# Minibinder changes against a Streptomyces hemerythrin domain-containing protein

The target is a hemerythrin domain-containing protein from Streptomyces.

Target sequence: MTDRGGYLIAELTADHRALEELLVRLHVANVPRDRRRSADELTVAVVRHTLAEQHHLHPAVRLYVPDGETVVEREARSRTRTESLLEALEGEPPGGAGFRSLLAGLRRAMTEHVREQEELLFPRVTASLATRQLRRLGERVRQDGARARHTADLSPPPTPLAGTAVSLVDRAHLVLTGRTASRPHPHG

Starting binder: MTREEIFEALRAIIRKNNRKYLRLFLGPDADSPENRAIVREVARALGLSEDEFTDLLMDYLASGR

A model of the two together, with the target as the first chain:
Amino acid sequence: MTDRGGYLIAELTADHRALEELLVRLHVANVPRDRRRSADELTVAVVRHTLAEQHHLHPAVRLYVPDGETVVEREARSRTRTESLLEALEGEPPGGAGFRSLLAGLRRAMTEHVREQEELLFPRVTASLATRQLRRLGERVRQDGARARHTADLSPPPTPLAGTAVSLVDRAHLVLTGRTASRPHPHG
Amino acid sequence: MTREEIFEALRAIIRKNNRKYLRLFLGPDADSPENRAIVREVARALGLSEDEFTDLLMDYLASGR
């Protein structure tokens, strides 16, 4: 569907589909190096998605959705659980049973997050905000993604929207820490 | 609504976050043909596009810390 369905919601829903594809890729990876790479890609995507929620979704939920503070608190608990699982996964050898157990937990946490948002929260957001607000917030999500990439490069790429030109790992470190350095450092 | 009433509503929203005026500009009721016309008139009176007006109100409310 290419019509004008819920601009902010459409952006976040597309993120969910991309996260689900990354989870499948990680789940089916058989070689430890491929598992590590896929887990890093998923981590980058989750961090980017979560920041878009914190910057644009949650403030709107607090202001416009009835009982919005309670909703944001629940969202924060889901984020904390997902981040803890991602951090544990980074510290786990990718070839072992511990890695598979953490991945199963991560998949459950992310599936629950997606279901709660798409089935419960997003309809309430659509019912509580004007179409114009949803469009402006969606444009801010897109602009923040482009700005983060431009800040990292100092030169705009000629490519269109996100995900086509710059390493996801580099963007995650920039977005996650607010620093220009993208060198890995000890987690947790 | 008169122009003076519109400005008083905006001041109430900006200063007190009065929910009874938010539905005119920022909730789903703002999508109705009647309220869209009011939004256009208020934005024009303020010298703003509808997008600039929408951003102004959302930014003000989001920065209310």
């Amino acid at each position: 569907m290419t019509d004008r369905g819920g601009y902010l919601i459409a952006e976040l829903t597309a993120d969910h589909r991309a996260l689900e594809e990354l989870l499948v890729r990680l789940h089916v990876a058989n070689v430890p190096r491929d598992r590590r790479r896929s887990a890093d890609e998923l981590t980058v995507a989750v961090v980017r998605h979560t920041l878009a929620e914190q910057h644009h979704l949650h403030p709107a939920v607090r202001l416009y959705v009835p009982d919005g503070e309670t909703v944001v608190e629940r969202e924060a608990r889901s984020r904390t659980r997902t981040e803890s699982l991602l951090e544990a996964l980074e510290g786990e050898p990718p070839g072992g049973a511990g890695f598979r157990s953490l991945l199963a937990g991560l998949r459950r946490a992310m599936t629950e997050h997606v279901r709660e948002q798409e089935e419960l929260l997003f309809p309430r957001v659509t019912a509580s905000l004007a179409t114009r607000q949803l469009r402006r917030l969606g444009e801010r999500v897109r602009q923040d993604g482009a700005r983060a990439r431009h800040t990292a490069d100092l030169s705009p790429p000629p490519t269109p929207l996100a995900g086509t030109a710059v390493s996801l790992v580099d963007r995650a470190h920039l977005v996650l820490t607010g620093r220009t350095a993208s060198r890995p450092h000890p987690h947790g | 609504m008169t122009r003076e009433e519109i400005f008083e509503a905006l001041r109430a929203i900006i200063r007190k976050n009065n929910r009874k005026y938010l539905r005119l500009f920022l909730g789903p009721d703002a999508d109705s043909p009647e309220n869209r016309a009011i939004v256009r008139e208020v934005a024009r009176a303020l010298g703003l596009s509808e997008d600039e007006f929408t951003d102004l109100l959302m930014d003000y409310l989001a920065s209310g810390r």

All structures and changes in binding described here are predictions, not measurements.

## Round 1: proline 28 to alanine, glutamate 50 to aspartate, arginine 65 to leucine

These binder changes are together predicted to be deleterious relative to the starting design, which remains the reference. In the reference, loop residue Pro28 rests against target Ser128, Glu50 in helix 4 grazes target Arg132, and terminal Arg65 has no lasting contact. The variant cannot be placed reliably on the target, so its contacts are unknown.

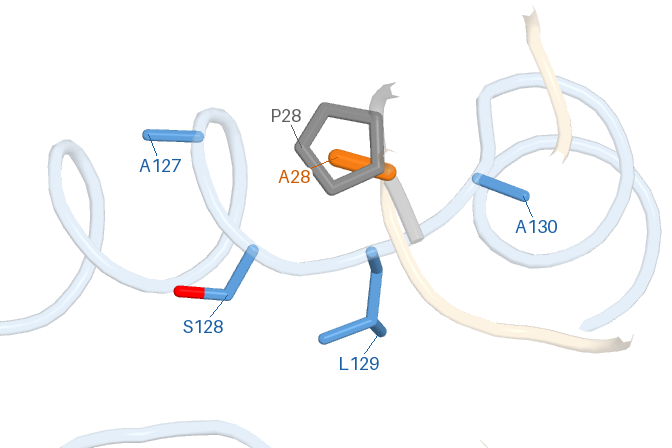
Proline 28 to alanine near target Ser128 and Ala130, with the old side chain gray, the new one orange and target residues blue. These views use one predicted model apiece and draw its polar contacts as dashes; the discussion ignores those that don't recur across predictions.

## Round 2: proline 28 to aspartate, aspartate 55 to proline, leucine 61 to isoleucine

This set is predicted to be strongly deleterious and is dropped. In helix 4 of the reference, Asp55 forms salt bridges with target Arg136 and Arg140, while Leu61 only brushes target Leu63 and Tyr64. Proline removes the charge and the backbone NH a helix needs. It is a likely culprit, though it is not tested alone and no dependable complex emerges.

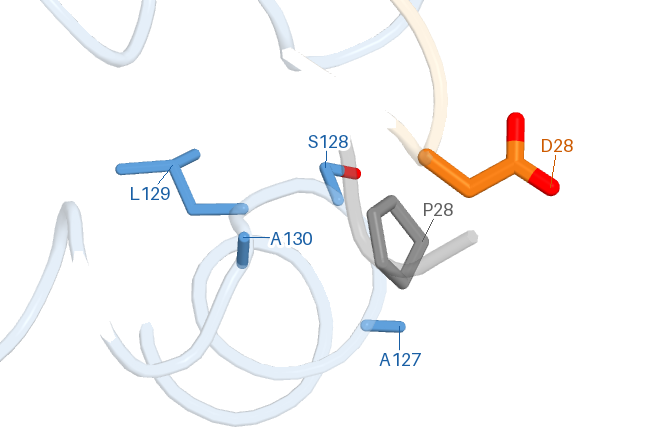
Proline 28 to aspartate, beside target residues Ala127 to Ala130.

## Round 3: glutamate 50 to aspartate

Alone, this change is predicted to be strongly deleterious, and the reference stands. The binder keeps its charge but loses a well-defined placement. Aspartate is shorter and less suited to a helix, which may matter, but the faint original contact with target Arg132 does not explain so large an effect.

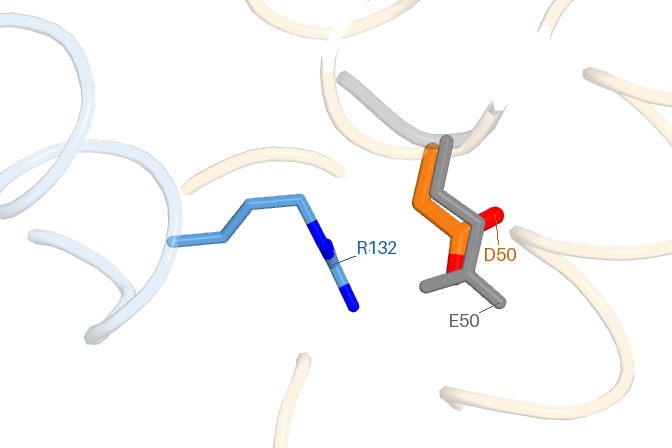
Glutamate 50 to aspartate near target Arg132, with the variant overlaid on the reference pose.

## Round 4: proline 28 to alanine

The single change is predicted to be deleterious and is not kept. It removes the ring that lies against target Ser128 and restrains the binder's loop. Extra flexibility could be costly in this background, but the modelled complex is too uncertain to tell.

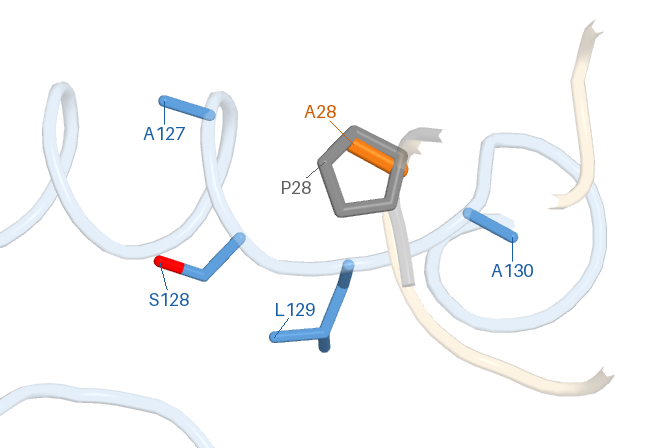
Proline 28 to alanine, beside target Ser128, Leu129 and Ala130.

## Round 5: aspartate 31 to leucine, glutamate 50 to isoleucine, methionine 58 to aspartate

The combination is predicted to be strongly deleterious and is discarded. Binder loop residue Asp31 normally hydrogen-bonds to target Thr131, which a leucine side chain cannot do. Met58, in helix 4, lies against target Gln133, Arg136 and Leu137, where aspartate would put a charge beside a hydrophobic side chain. Without a trustworthy arrangement, neither explanation can be singled out.

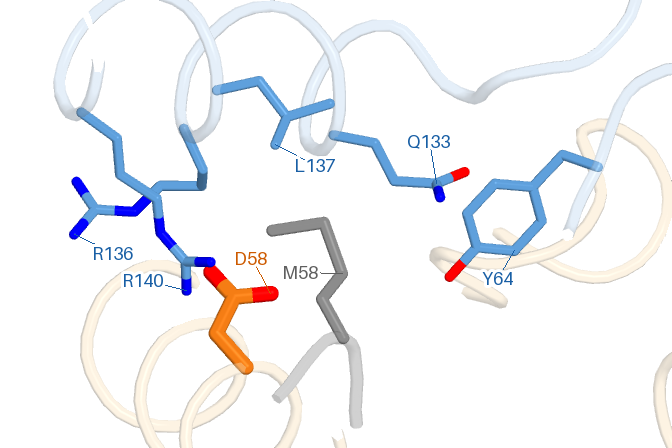
Methionine 58 to aspartate, overlaid on the reference pose near target Gln133, Arg136 and Leu137.

## Round 6: proline 28 to tyrosine, aspartate 31 to tryptophan, aspartate 51 to glutamate

These changes are predicted to be strongly deleterious, leaving the reference unchanged. Bulky aromatics may crowd the binder loop where it meets target Ser128, Ala130 and Thr131. In helix 4, glutamate keeps the charge that Asp51 presents to target Arg135 and Arg136 but extends its reach. Where the variant sits is unresolved.

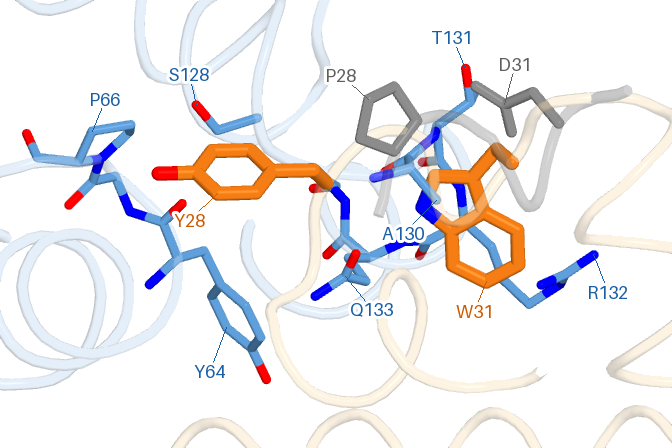
Aspartate 31 to tryptophan and proline 28 to tyrosine, overlaid on the reference pose near target Ser128, Ala130 and Thr131.

## Round 7: lysine 16 to proline, valine 42 to leucine, aspartate 55 to serine, methionine 58 to leucine

The result is predicted to be strongly deleterious, and nothing carries forward. Binder Lys16 and Val42 make no consistent target contact, but proline could disrupt helix 1. Serine cannot replace the salt bridges from Asp55 to target Arg136 and Arg140. With no clear binding mode, the conservative change at binder position 58 cannot be judged separately.

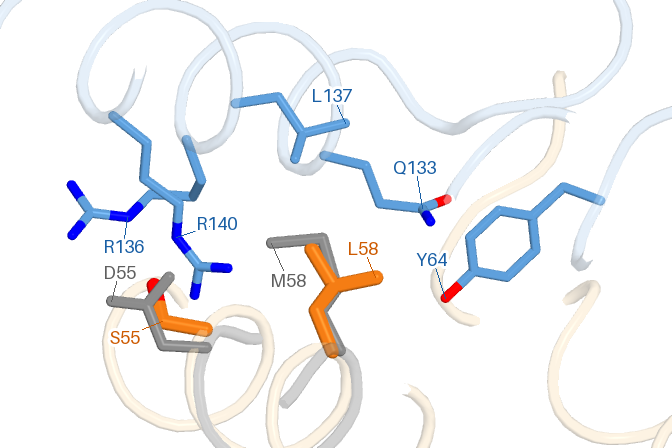
Methionine 58 to leucine and aspartate 55 to serine, overlaid on the reference pose near target Arg136, Leu137 and Arg140.

## Round 8: aspartate 31 to isoleucine

By itself, this is predicted to be strongly deleterious and is set aside. Binder Asp31 touches target Ala130 and hydrogen-bonds to Thr131, including its backbone. The isoleucine variant finds no settled position, suggesting that this loop site needs a small, polar acid.

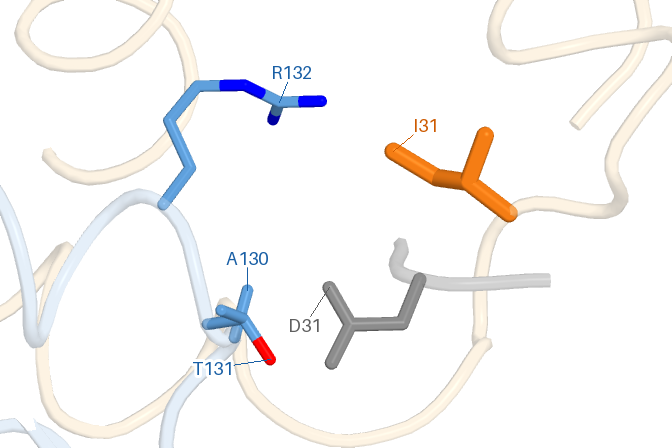
Aspartate 31 to isoleucine, overlaid on the reference pose near target Ala130, Thr131 and Arg132.

## Round 9: alanine 30 to methionine, aspartate 31 to serine, aspartate 51 to glycine

Together these are predicted to be strongly deleterious, so the reference stays. Methionine adds bulk where binder Ala30 skims target Ala130 and Arg132. Serine is polar but uncharged, and glycine gives up the salt bridges to target Arg135 and Arg136. Losing acids opposite this basic surface plausibly hurts, although the variant's own contacts are undetermined.

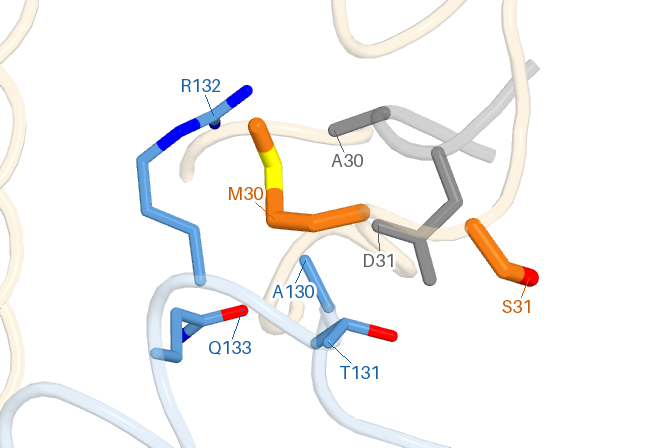
Aspartate 31 to serine and alanine 30 to methionine, overlaid on the reference pose near target Ala130, Thr131 and Arg132.

## Round 10: proline 28 to alanine, valine 39 to phenylalanine, alanine 62 to valine

This combination is predicted to be beneficial and becomes the reference. Binder Ala28 still rests on target Ser128 and adds a backbone hydrogen bond to it, plausibly through the NH that proline lacks. Neighboring Gly27 gains a backbone bond to target Ala130.

In helix 3, Phe39 keeps valine's contact with target Arg132, offering a broad ring that suits arginine. Binder Val62 loses alanine's light touch on target Leu63, and Thr54 leaves target Gln133. Since Ala28 alone is predicted to be deleterious, the gain appears to require one or both accompanying changes.

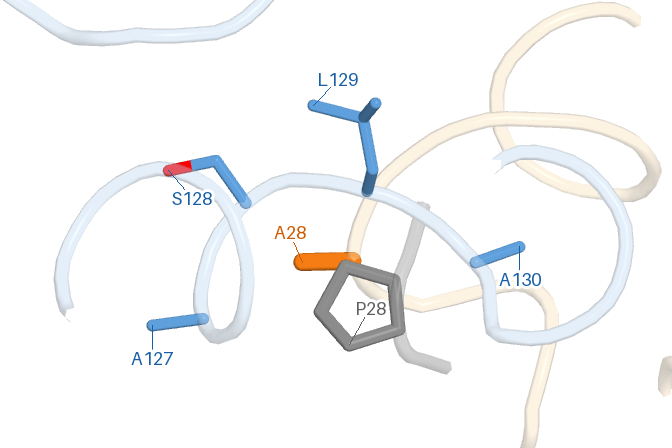
Proline 28 to alanine, shown with target Ala127, Ser128, Leu129 and Ala130.

## Round 11: methionine 58 to tryptophan

Tryptophan is predicted to be beneficial, giving a new reference. It keeps methionine's contacts with target Gln133 and Leu137, leaves Arg136, and reaches Pro59 and Ala60. The larger ring probably covers more of this hydrophobic patch.

Binder Val62 now meets target Pro59, and Thr54 returns to target Gln133. Binder Leu26, in helix 2, picks up a backbone bond to target Ala130 but leaves Tyr64, while Gly27 loses a backbone bond to target Gln133.

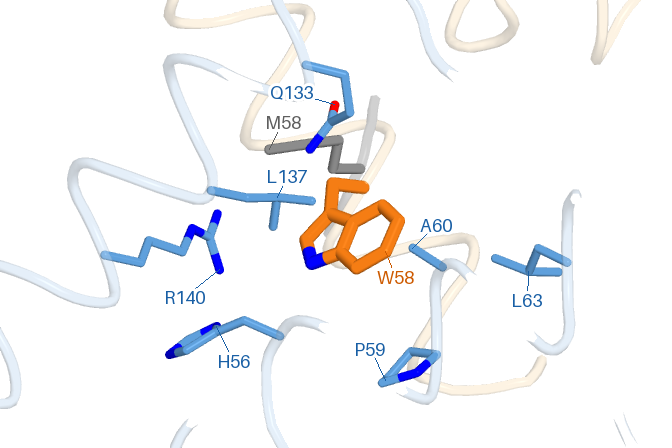
Methionine 58 to tryptophan among target Pro59, Ala60, Gln133 and Leu137.

## Round 12: leucine 26 to lysine, alanine 30 to phenylalanine, aspartate 31 to tyrosine, aspartate 51 to glutamate

The group is predicted to be strongly deleterious and is not adopted. Binder Leu26 lies against target Gln133, so lysine would bring positive charge toward an arginine-rich helix. The aromatics enlarge the binder loop beside target Ala130 and remove the Asp31 carboxylate. No credible complex is available to separate these effects from lengthening Asp51.

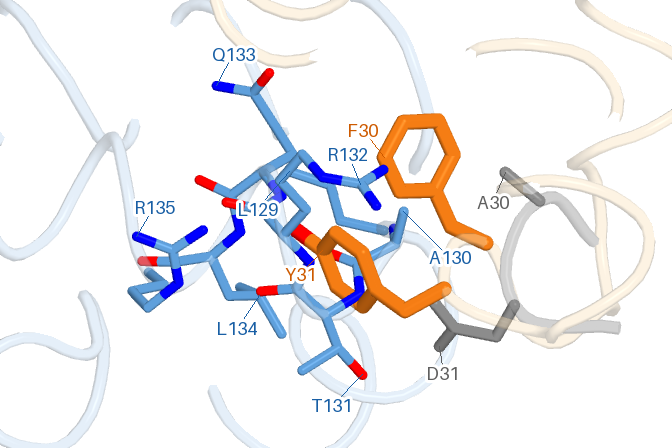
Aspartate 31 to tyrosine and alanine 30 to phenylalanine, overlaid on the reference pose near target Ala130, Thr131 and Arg132.

## Round 13: isoleucine 38 to alanine, glutamate 41 to alanine, tryptophan 58 to isoleucine, arginine 65 to leucine

Jointly these are predicted to be beneficial, and all enter the reference. Binder Ile58 gives up target Pro59 and Ala60, keeps Gln133 and Leu137, and adds Arg140. Leu65 lies on target Pro59, Arg62 and Leu63, where arginine had no stable contact, so it may take over some of tryptophan's hydrophobic coverage. Binder positions 38 and 41, in helix 3, stay off the interface.

Binder Arg23 gains packing against target Leu63, and Leu26 against target Tyr64 and Arg132. Binder Asp31 stops packing against target Ala130 and Thr131, and Thr54 leaves target Gln133. No single change can be credited.

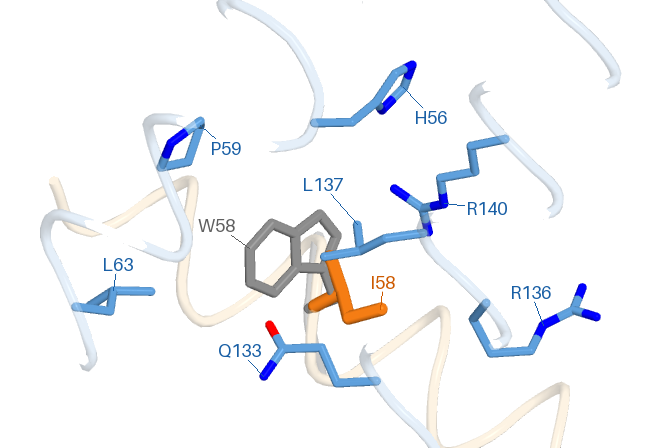
Tryptophan 58 to isoleucine among target Pro59, Gln133, Leu137 and Arg140.

## Round 14: arginine 23 to lysine, alanine 28 to aspartate, aspartate 31 to glutamine, aspartate 51 to serine

This variant is predicted to be strongly deleterious, and the reference holds. Binder Arg23, in helix 2, lies on target Leu63 and Tyr64 and hydrogen-bonds to the Leu63 backbone, a fit lysine may not reproduce. Aspartate adds charge against target Ser128, while the binder's acids facing target Thr131, Arg135 and Arg136 disappear. The placement is too doubtful to apportion blame.

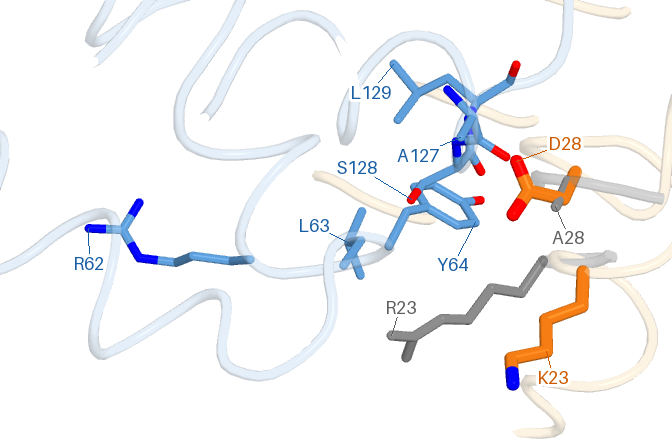
Arginine 23 to lysine and alanine 28 to aspartate, overlaid on the reference pose near target Leu63, Tyr64 and Ser128.

## Round 15: isoleucine 14 to aspartate

The change is predicted to be beneficial and joins the reference. Neither side chain at this helix 1 position has a persistent target contact, and binder Asp31 loses its hydrogen bonds to target Thr131. The contacts do not explain the gain. Added negative charge facing a basic target, or a shift in the binder's fold, might contribute.

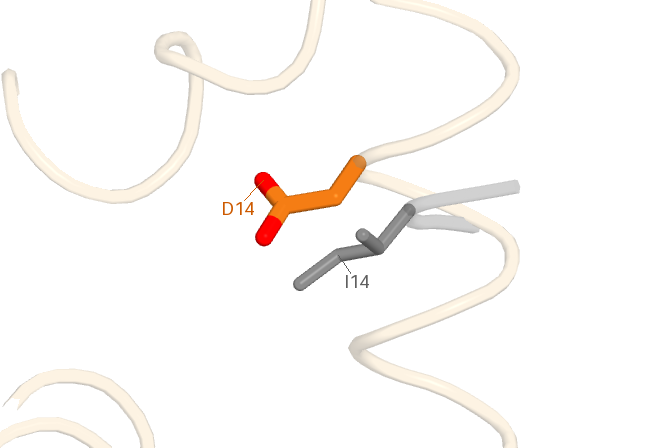
Isoleucine 14 to aspartate, with no target residue near enough to draw.

## Round 16: leucine 26 to glutamate

Glutamate here is predicted to be strongly deleterious and is not retained. It touches and hydrogen-bonds to target Tyr64, but loses leucine's packing against Arg132 and Gln133 and its backbone bonds to Ala130 and Gln133. Binder Ala28 releases target Ser128, and Arg23 loses its backbone bond to target Tyr64.

New hydrogen bonds from binder Gly27 to target Gln133 and from Asp31 to target Thr131 evidently do not compensate. The site appears to need hydrophobic packing, despite the nearby arginine.

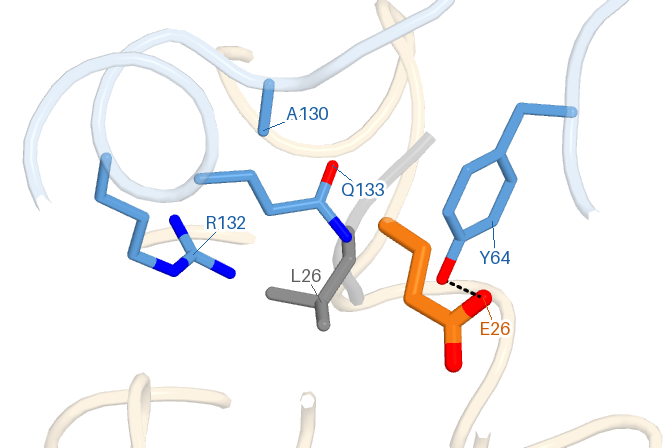
Leucine 26 to glutamate among target Tyr64, Ala130, Arg132 and Gln133.

## The final design

The best design is the round 15 reference, predicted to bind far better than the start, with a confidently modelled interface. It carries Asp14, Ala28, Ala38, Phe39, Ala41, Ile58, Val62 and Leu65.

Final binder: MTREEIFEALRAIDRKNNRKYLRLFLGADADSPENRAAFRAVARALGLSEDEFTDLLIDYLVSGL

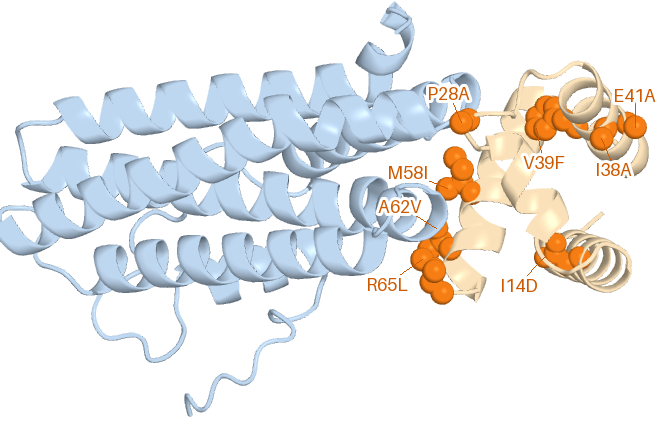
The final complex, with the target pale blue, the binder pale orange and side chains that differ from the start as orange spheres.

## What the predictions favor

The predictions favor acids opposite the target's arginines: binder Asp31 with Arg132, Asp51 with Arg135 and Arg136, Asp55 with Arg136 and Arg140, and Asp59 with Arg140. Every variant replacing Asp31, Asp51 or Asp55 fares much worse, though only position 31 is tested alone.

They also favor hydrophobic side chains at binder position 26 against target Tyr64 and Gln133, position 39 against Arg132, position 58 against Leu137, and positions 62 and 65 around Pro59. Binder Arg23 covers target Leu63 and Tyr64, while Gly27 and Ala28 pair through their backbones with target Ala130 and Ser128. The small Ala28 is favored only in combination.

On these predictions, avoid charge at binder position 26, a hydrophobic residue at 31, and shortening Glu50. Evidence from combined changes also argues against prolines within helices, an acid at 58, and bulky aromatics in the contact loop.